# Reading a nanobody interface on a Pseudomonas CI repressor domain protein

The target is a Pseudomonas protein containing a bacteriophage CI repressor helix-turn-helix domain, and the sequence here may be only part of it.

Target sequence: MSTNLLSPVLTRLKLLMGCETDAELSRALAISPQTLSSWKVRDSIPYSICIAIARQHACSLDWLLLGEPVQHRNADKDDWERDMLERLRTLSADDRQAVLLLIQDKQRIQQLEQQLSALAKHLPDTISR

Starting nanobody: EVQLVESGGGLVQAGGSLRLSCAASGSISDDSVKRWYRQAPGKQRELVASINGKGKGGYVDSVKGRFTISRDNAENTLYLQMNSLKPEDTAVYYCWDGFVTSPELSYWGQGTQVTVSS

Predicted complex (target, then binder):
């Protein structure tokens, strides 16, 4: 049984680009019809084109390549950031400044701990031999 | 310069129907591709349906057979008929209009909320 990895990708590309035929698709992708035919013969996915199309046309690369439903975007990170910004906006200016100073202190401590750890790894051993 | 305005969203029970409209404030090429996208809370914006200048519509698998995209070029209006609605269809729906080879020349609507209750 032949693998048919490209055909679903071409179907989704046609949907996104509004194309009904391979000829229309090759024009929309700015490639020759022979290039498209070569992909079909080799069953090869044009990954670089798919990446560019997904970025330009606001669609998920996972959907375009795999047909998978959209995933949660970095929802935990984005929810965190949105929630944090909302909380900060409800604080007085003095309280926001206090929070910023605390953040700066924690970042400095973390940086110093990383520097100390790196130095400990590179300290010369005491000469025993 | 050109503005796209969605309407027809609202609250509907599962199994119900809604018809979304997207009106353009000016003329966009009859050859343009028009699309509906949706974004559910906590998810990426996703394509729902596309229609080309010839009036041929296409759909993502999750809405095939339930949704119908259409366009009226004389009225500069794009439609989405949504039937057999499911709670999973709950999202803000956005229209998009543009040229697929020059997507930087495209327009987005502001979105209309669709809520499907069980």
């Amino acid at each position: 049984m032949s693998t048919n990895l490209l055909s679903p990708v071409l179907t989704r590309l046609k949907l996104l680009m509004g194309c009904e035929t391979d000829a229309e698709l090759s024009r929309a992708l700015a490639i020759s019809p022979q290039t498209l035919s070569s992909w079909k013969v080799r069953d090869s996915i044009p990954y670089s084109i798919c990446i560019a199309i997904a970025r330009q046309h606001a669609c998920s690369l996972d959907w375009l390549l795999l047909g998978e439903p959209v995933q949660h975007r970095n929802a935990d990170k984005d929810d965190w950031e949105r929630d944090m910004l909302e909380r900060l906006r409800t604080l007085s200016a003095d309280d926001r400044q206090a929070v910023l100073l605390l953040i700066q202190d924690k970042q400095r401590i973390q940086q110093l701990e990383q520097q100390l750890s790196a130095l400990a790894k590179h300290l010369p051993d005491t000469i025993s031999r | 310069e050109v503005q796209l305005v969605e309407s027809g969203g609202g609250l509907v029970q599962a199994g119900g129907s809604l018809r979304l409209s997207c009106a353009a404030s000016g003329s966009i090429s009859d050859d343009s591709v028009k699309r509906w996208y949706r974004q559910a809370p906590g998810k990426q914006r996703e394509l729902v349906a596309s229609i080309n200048g010839k009036g041929k519509g296409g759909y993502v698998d999750s809405v095939k057979g339930r949704f119908t995209i259409s366009r009226d070029n004389a009225e500069n209006t794009l439609y989405l008929q949504m039937n057999s609605l499911k709670p999973e269809d709950t999202a803000v729906y956005y229209c998009w209009d543009g040229f697929v080879t020059s997507p930087e020349l495209s327009y987005w609507g502001q979105g209309t909320q669709v809520t499907v209750s069980s």

The site includes the target's helical residues Leu15, Leu16, Met17, Glu24, Ala28, Gln56, His57 and Trp63, and its loop residues Gly18, Glu20, Ala58, Ser60 and Val70 to His72. Numbering is sequential along each chain and follows no antibody scheme.

None of these binders has been made or assayed; every structure and binding effect is computed. Each variant carries one nanobody mutation and is compared with the parent sequence, the best design up to that point.

## R35F

Problem: Arg35 in CDR1 rests against target Leu16 and His57, hydrogen bonding to the former's backbone and to the latter. Would R35F outcompete the parent sequence?

Solution: No, it is predicted to lose heavily. The model finds no reliable binding arrangement, probably because a phenyl ring cannot supply arginine's hydrogen bonds.

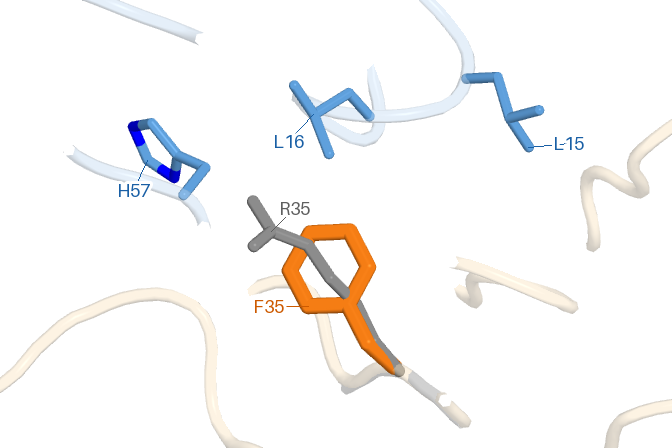
R35F overlaid on the parent pose, with the old side chain gray, the new one orange, and target Leu15, Leu16 and His57 blue. These views use one predicted model apiece and draw its polar contacts as dashes; the description keeps to bonds found in a majority of the models.

## G58D

Problem: Gly58 in CDR2 only grazes target Leu15. Does G58D outperform the parent sequence?

Solution: No, its predicted binding is far worse, and its placement is uncertain. Glycine may matter because it takes up so little room, or because it permits an unusual backbone shape.

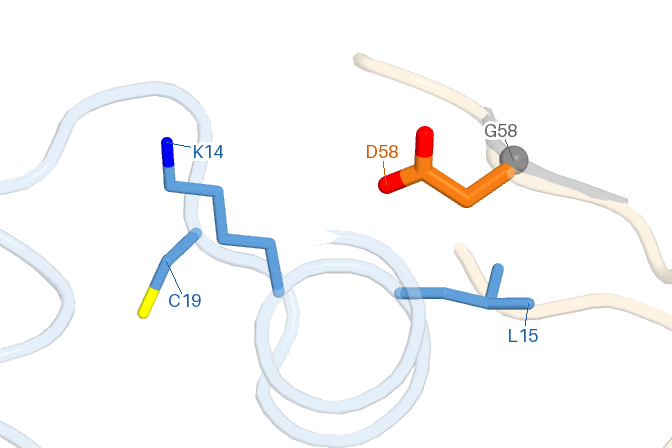
G58D overlaid on the parent pose, near target Lys14, Leu15 and Cys19.

## P103L

Problem: Pro103 in CDR3 lies against target Gln56 and His57. Would we regret choosing P103L?

Solution: No, predicted binding improves. Leucine touches the same two residues, so the contacts alone do not explain the gain; its flexible, nonpolar side chain may fit them more snugly. P103L joins the parent sequence.

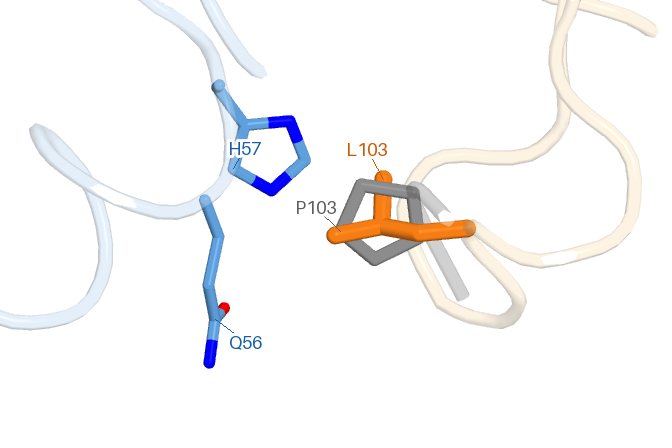
P103L beside target Gln56 and His57.

## Y59N

Problem: Tyr59 in CDR2 makes only glancing contact with target Leu15. Should we worry that Y59N harms binding?

Solution: No, it is expected to enhance binding. Asparagine also just brushes Leu15. Elsewhere, binder Glu46 gains a hydrogen bond to the backbone of target Val70, while binder Gln44 loses contact with that valine. The benefit may therefore be indirect, through a small shift in seating. Y59N is carried forward.

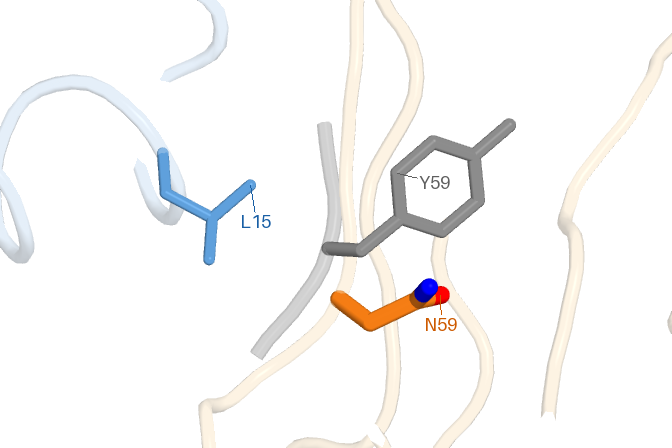
Y59N beside target Leu15.

## S50Y

Problem: Ser50 in CDR2 touches target Leu15 and hydrogen bonds to its backbone. Is S50Y tolerated without loss of affinity?

Solution: No, predicted affinity drops sharply, and no dependable pose emerges. Tyrosine keeps a hydroxyl, but on a side chain probably too large for a spot so close to the target's backbone.

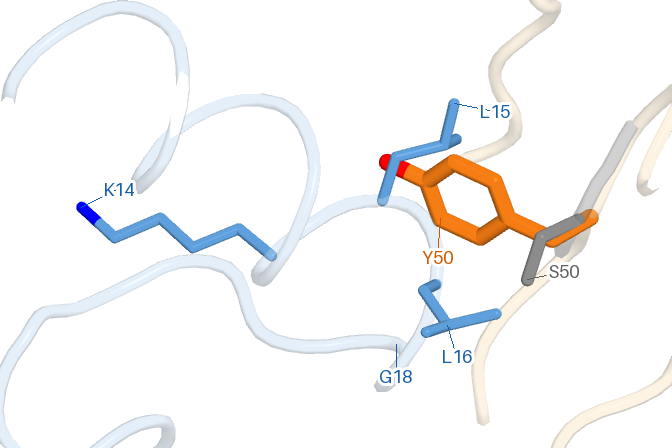
S50Y overlaid on the parent pose, near target Lys14, Leu15, Leu16 and Gly18.

## K56H

Problem: Lys56 in CDR2 leans on target Glu20. Would K56H outcompete the parent sequence?

Solution: Plausibly not; the predictions look evenly matched. Histidine keeps the contact and adds a hydrogen bond to Glu20, which may merely offset the loss of lysine's positive charge near that acid. The parent sequence keeps Lys56.

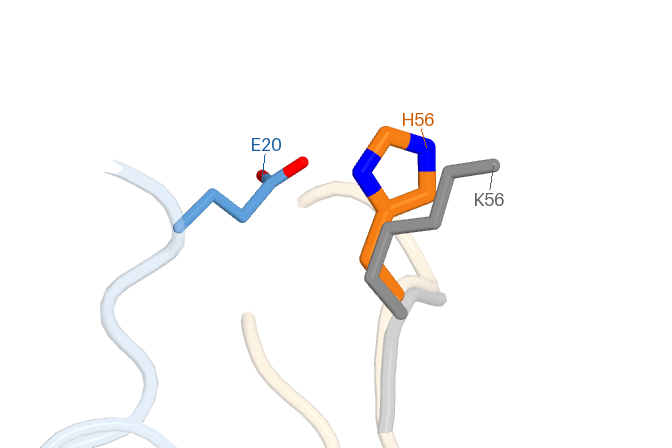
K56H beside target Glu20.

## V33F

Problem: Val33 in CDR1 sits against target Gly18. Does V33F outperform the parent sequence?

Solution: No, it underperforms badly in the prediction, which cannot place it with confidence. Lying against a glycine means lying against backbone, which likely leaves little room for a ring.

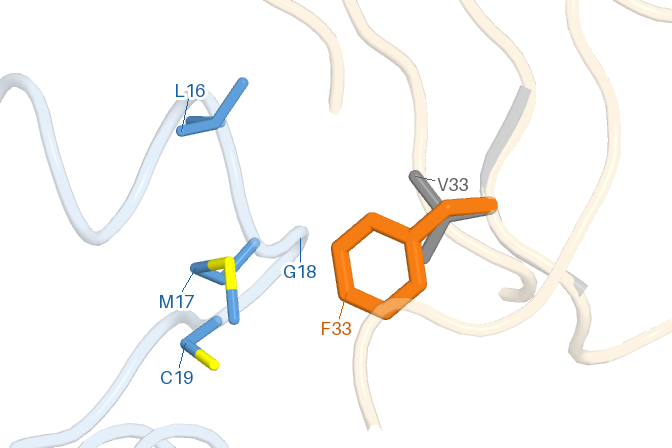
V33F overlaid on the parent pose, near target Leu16, Met17, Gly18 and Cys19.

## S50D

Problem: Binder Ser50 hydrogen bonds to the backbone of target Leu15. Would we regret choosing S50D?

Solution: Probably; computed binding gets much worse, with no trustworthy pose. Aspartate is charged and ordinarily cannot donate a hydrogen bond. Together with tyrosine, it suggests that this position needs a small, neutral donor.

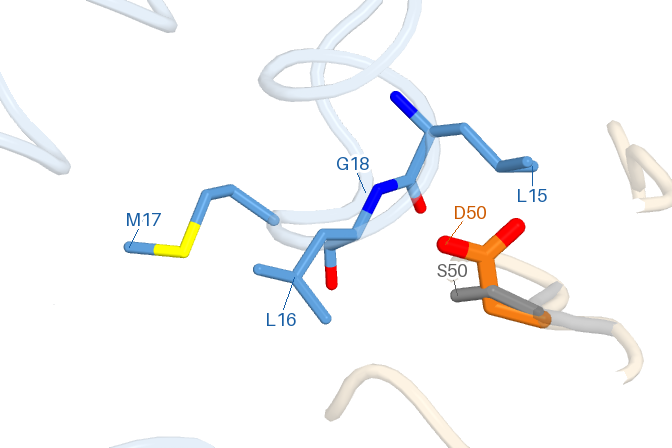
S50D overlaid on the parent pose, near target Leu15, Leu16, Met17 and Gly18.

## G58I

Problem: Binder Gly58 has only a faint contact with target Leu15. Should we worry that G58I harms binding?

Solution: Yes, binding is predicted to worsen greatly, and the complex becomes uncertain. A nonpolar side chain fails as aspartate does, so charge alone is unlikely to be the trouble.

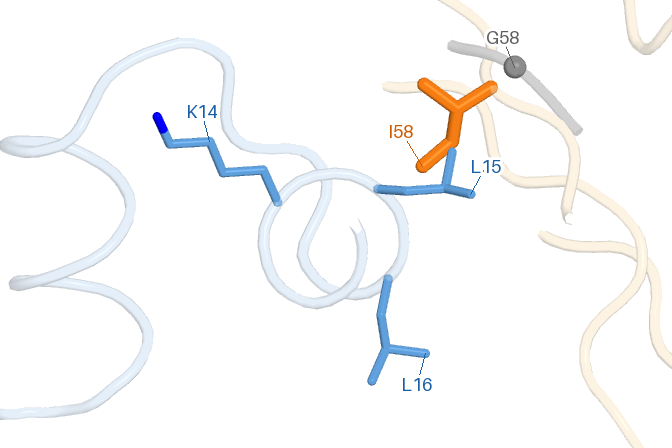
G58I overlaid on the parent pose, near target Lys14, Leu15 and Leu16.

## G58Y

Problem: Binder Gly58 skims target Leu15. Is G58Y tolerated without loss of affinity?

Solution: No, much of the predicted affinity is lost, and no convincing pose remains. Acidic, branched and aromatic replacements all fail, which points to a need for glycine's size or flexibility.

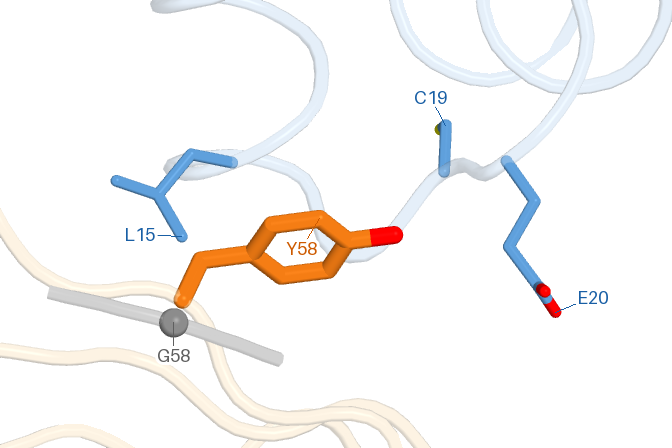
G58Y overlaid on the parent pose, near target Leu15, Cys19 and Glu20.

## L103R

Problem: Binder Leu103 nestles against target Gln56 and His57. Would L103R outcompete the parent sequence?

Solution: No, it is expected to lose by a wide margin. Arginine keeps Gln56 but gives up His57, and binder Gln44 loses contact with target Ser60. Since proline and leucine both touch His57, compact nonpolar shapes seem to suit this patch better than a long, charged one.

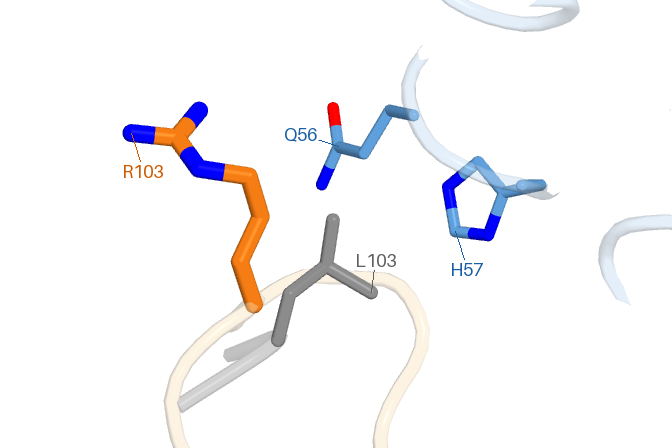
L103R beside target Gln56 and His57.

## T101E

Problem: Thr101 in CDR3 rests on target Ala28. Does T101E outperform the parent sequence?

Solution: No, the model has it underperforming. Glutamate makes no lasting target contact, and a new hydrogen bond from binder Lys43 to the backbone of target Val70 does not compensate. Threonine's methyl group is probably a better neighbour for alanine than a carboxylate is.

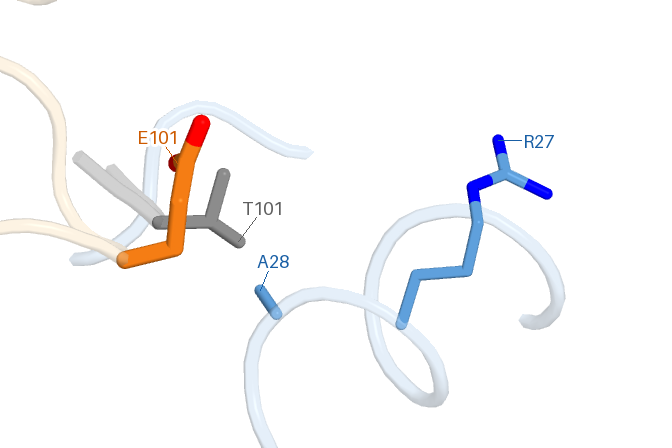
T101E near target Arg27 and Ala28.

## R35T

Problem: Binder Arg35 both touches and hydrogen bonds to target Leu16 and His57. Would we regret choosing R35T?

Solution: Probably; predicted binding falls steeply, leaving no well-defined pose. Threonine can donate a hydrogen bond but is likely too short to bridge the two partners.

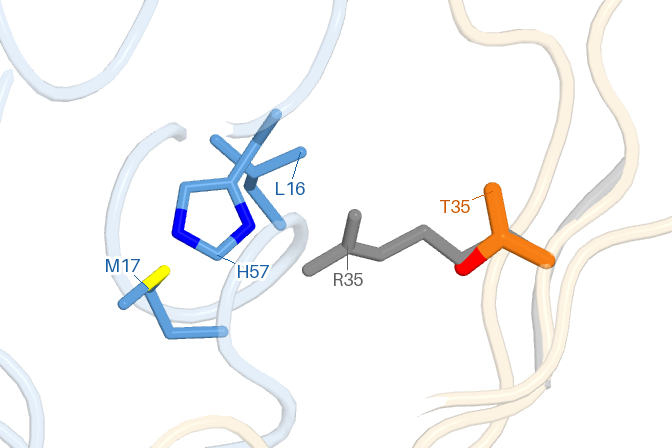
R35T overlaid on the parent pose, near target Leu16, Met17 and His57.

## R35Y

Problem: Binder Arg35 links the backbone of target Leu16 with target His57. Should we worry that R35Y harms binding?

Solution: Yes, binding is predicted to be far worse, and the docking is unreliable. Like phenylalanine and threonine, tyrosine lacks arginine's combination of reach, flexibility and multiple donors, which this position seems to require.

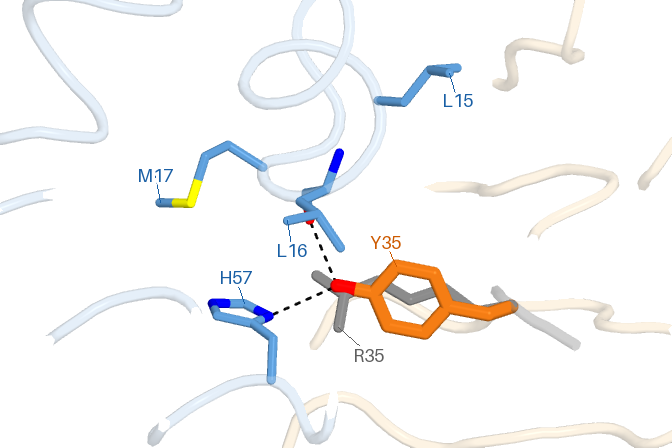
R35Y with target Leu15, Leu16, Met17 and His57.

## F99E

Problem: Phe99 in CDR3 has no consistent contact with the target. Is F99E tolerated without loss of affinity?

Solution: Yes, and predicted affinity even improves. Glutamate has no consistent target contact either, so the contacts offer no explanation; an effect on the loop's shape is one possibility. F99E joins the parent sequence.

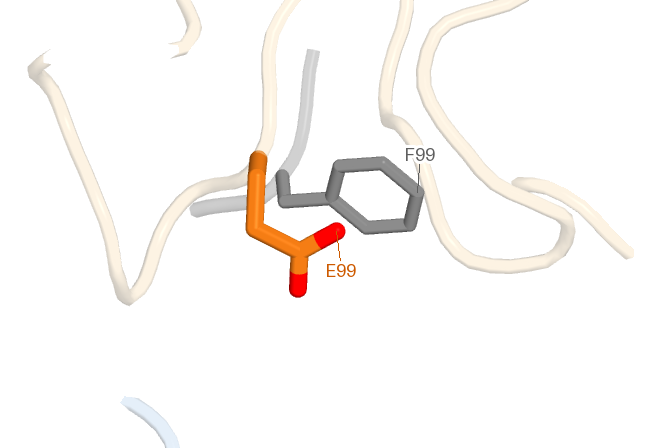
F99E, with no target residue close enough to be drawn.

## Y59N + F99E + P103L

The best design overall carries these three mutations. Its predicted binding is far better than the starting nanobody's, and its interface is modelled with confidence.

Final sequence: EVQLVESGGGLVQAGGSLRLSCAASGSISDDSVKRWYRQAPGKQRELVASINGKGKGGNVDSVKGRFTISRDNAENTLYLQMNSLKPEDTAVYYCWDGEVTSLELSYWGQGTQVTVSS

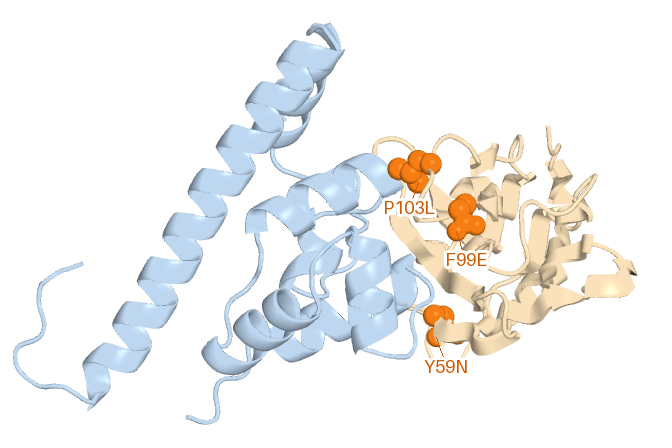
The whole final complex, with the target pale blue, the binder pale orange, and side chains that differ from the start as orange spheres.

## What this target wants from a binder

The predictions favor a close fit to the target's backbone from Leu15 to Gly18. On the binder, that means arginine at 35, reaching target Leu16 and His57; a small, neutral donor such as serine at 50; a compact residue such as valine at 33; and glycine at 58. In CDR3, they favor leucine at 103 against target Gln56 and His57, and threonine at 101 against target Ala28. Binder Asn59 and Glu99 are also preferred, apparently for indirect reasons, while lysine and histidine serve about equally at 56.

Other modelled contacts are never tested by mutation. Binder Asn52 hydrogen bonds to target Gly18 and Glu20, and binder Lys54 forms salt bridges with target Glu20 and Glu24. Binder Val100 touches target Met17 and His57. In the framework, Leu47 and Val60 cover target Trp63, Tyr37 and Trp108 meet target Ala58, and Lys43 and Glu46 engage target Val70.

The predictions argue against replacing binder Arg35 or Gly58, adding bulk at 33 or 50, and introducing charges like those tried at 50, 101 and 103.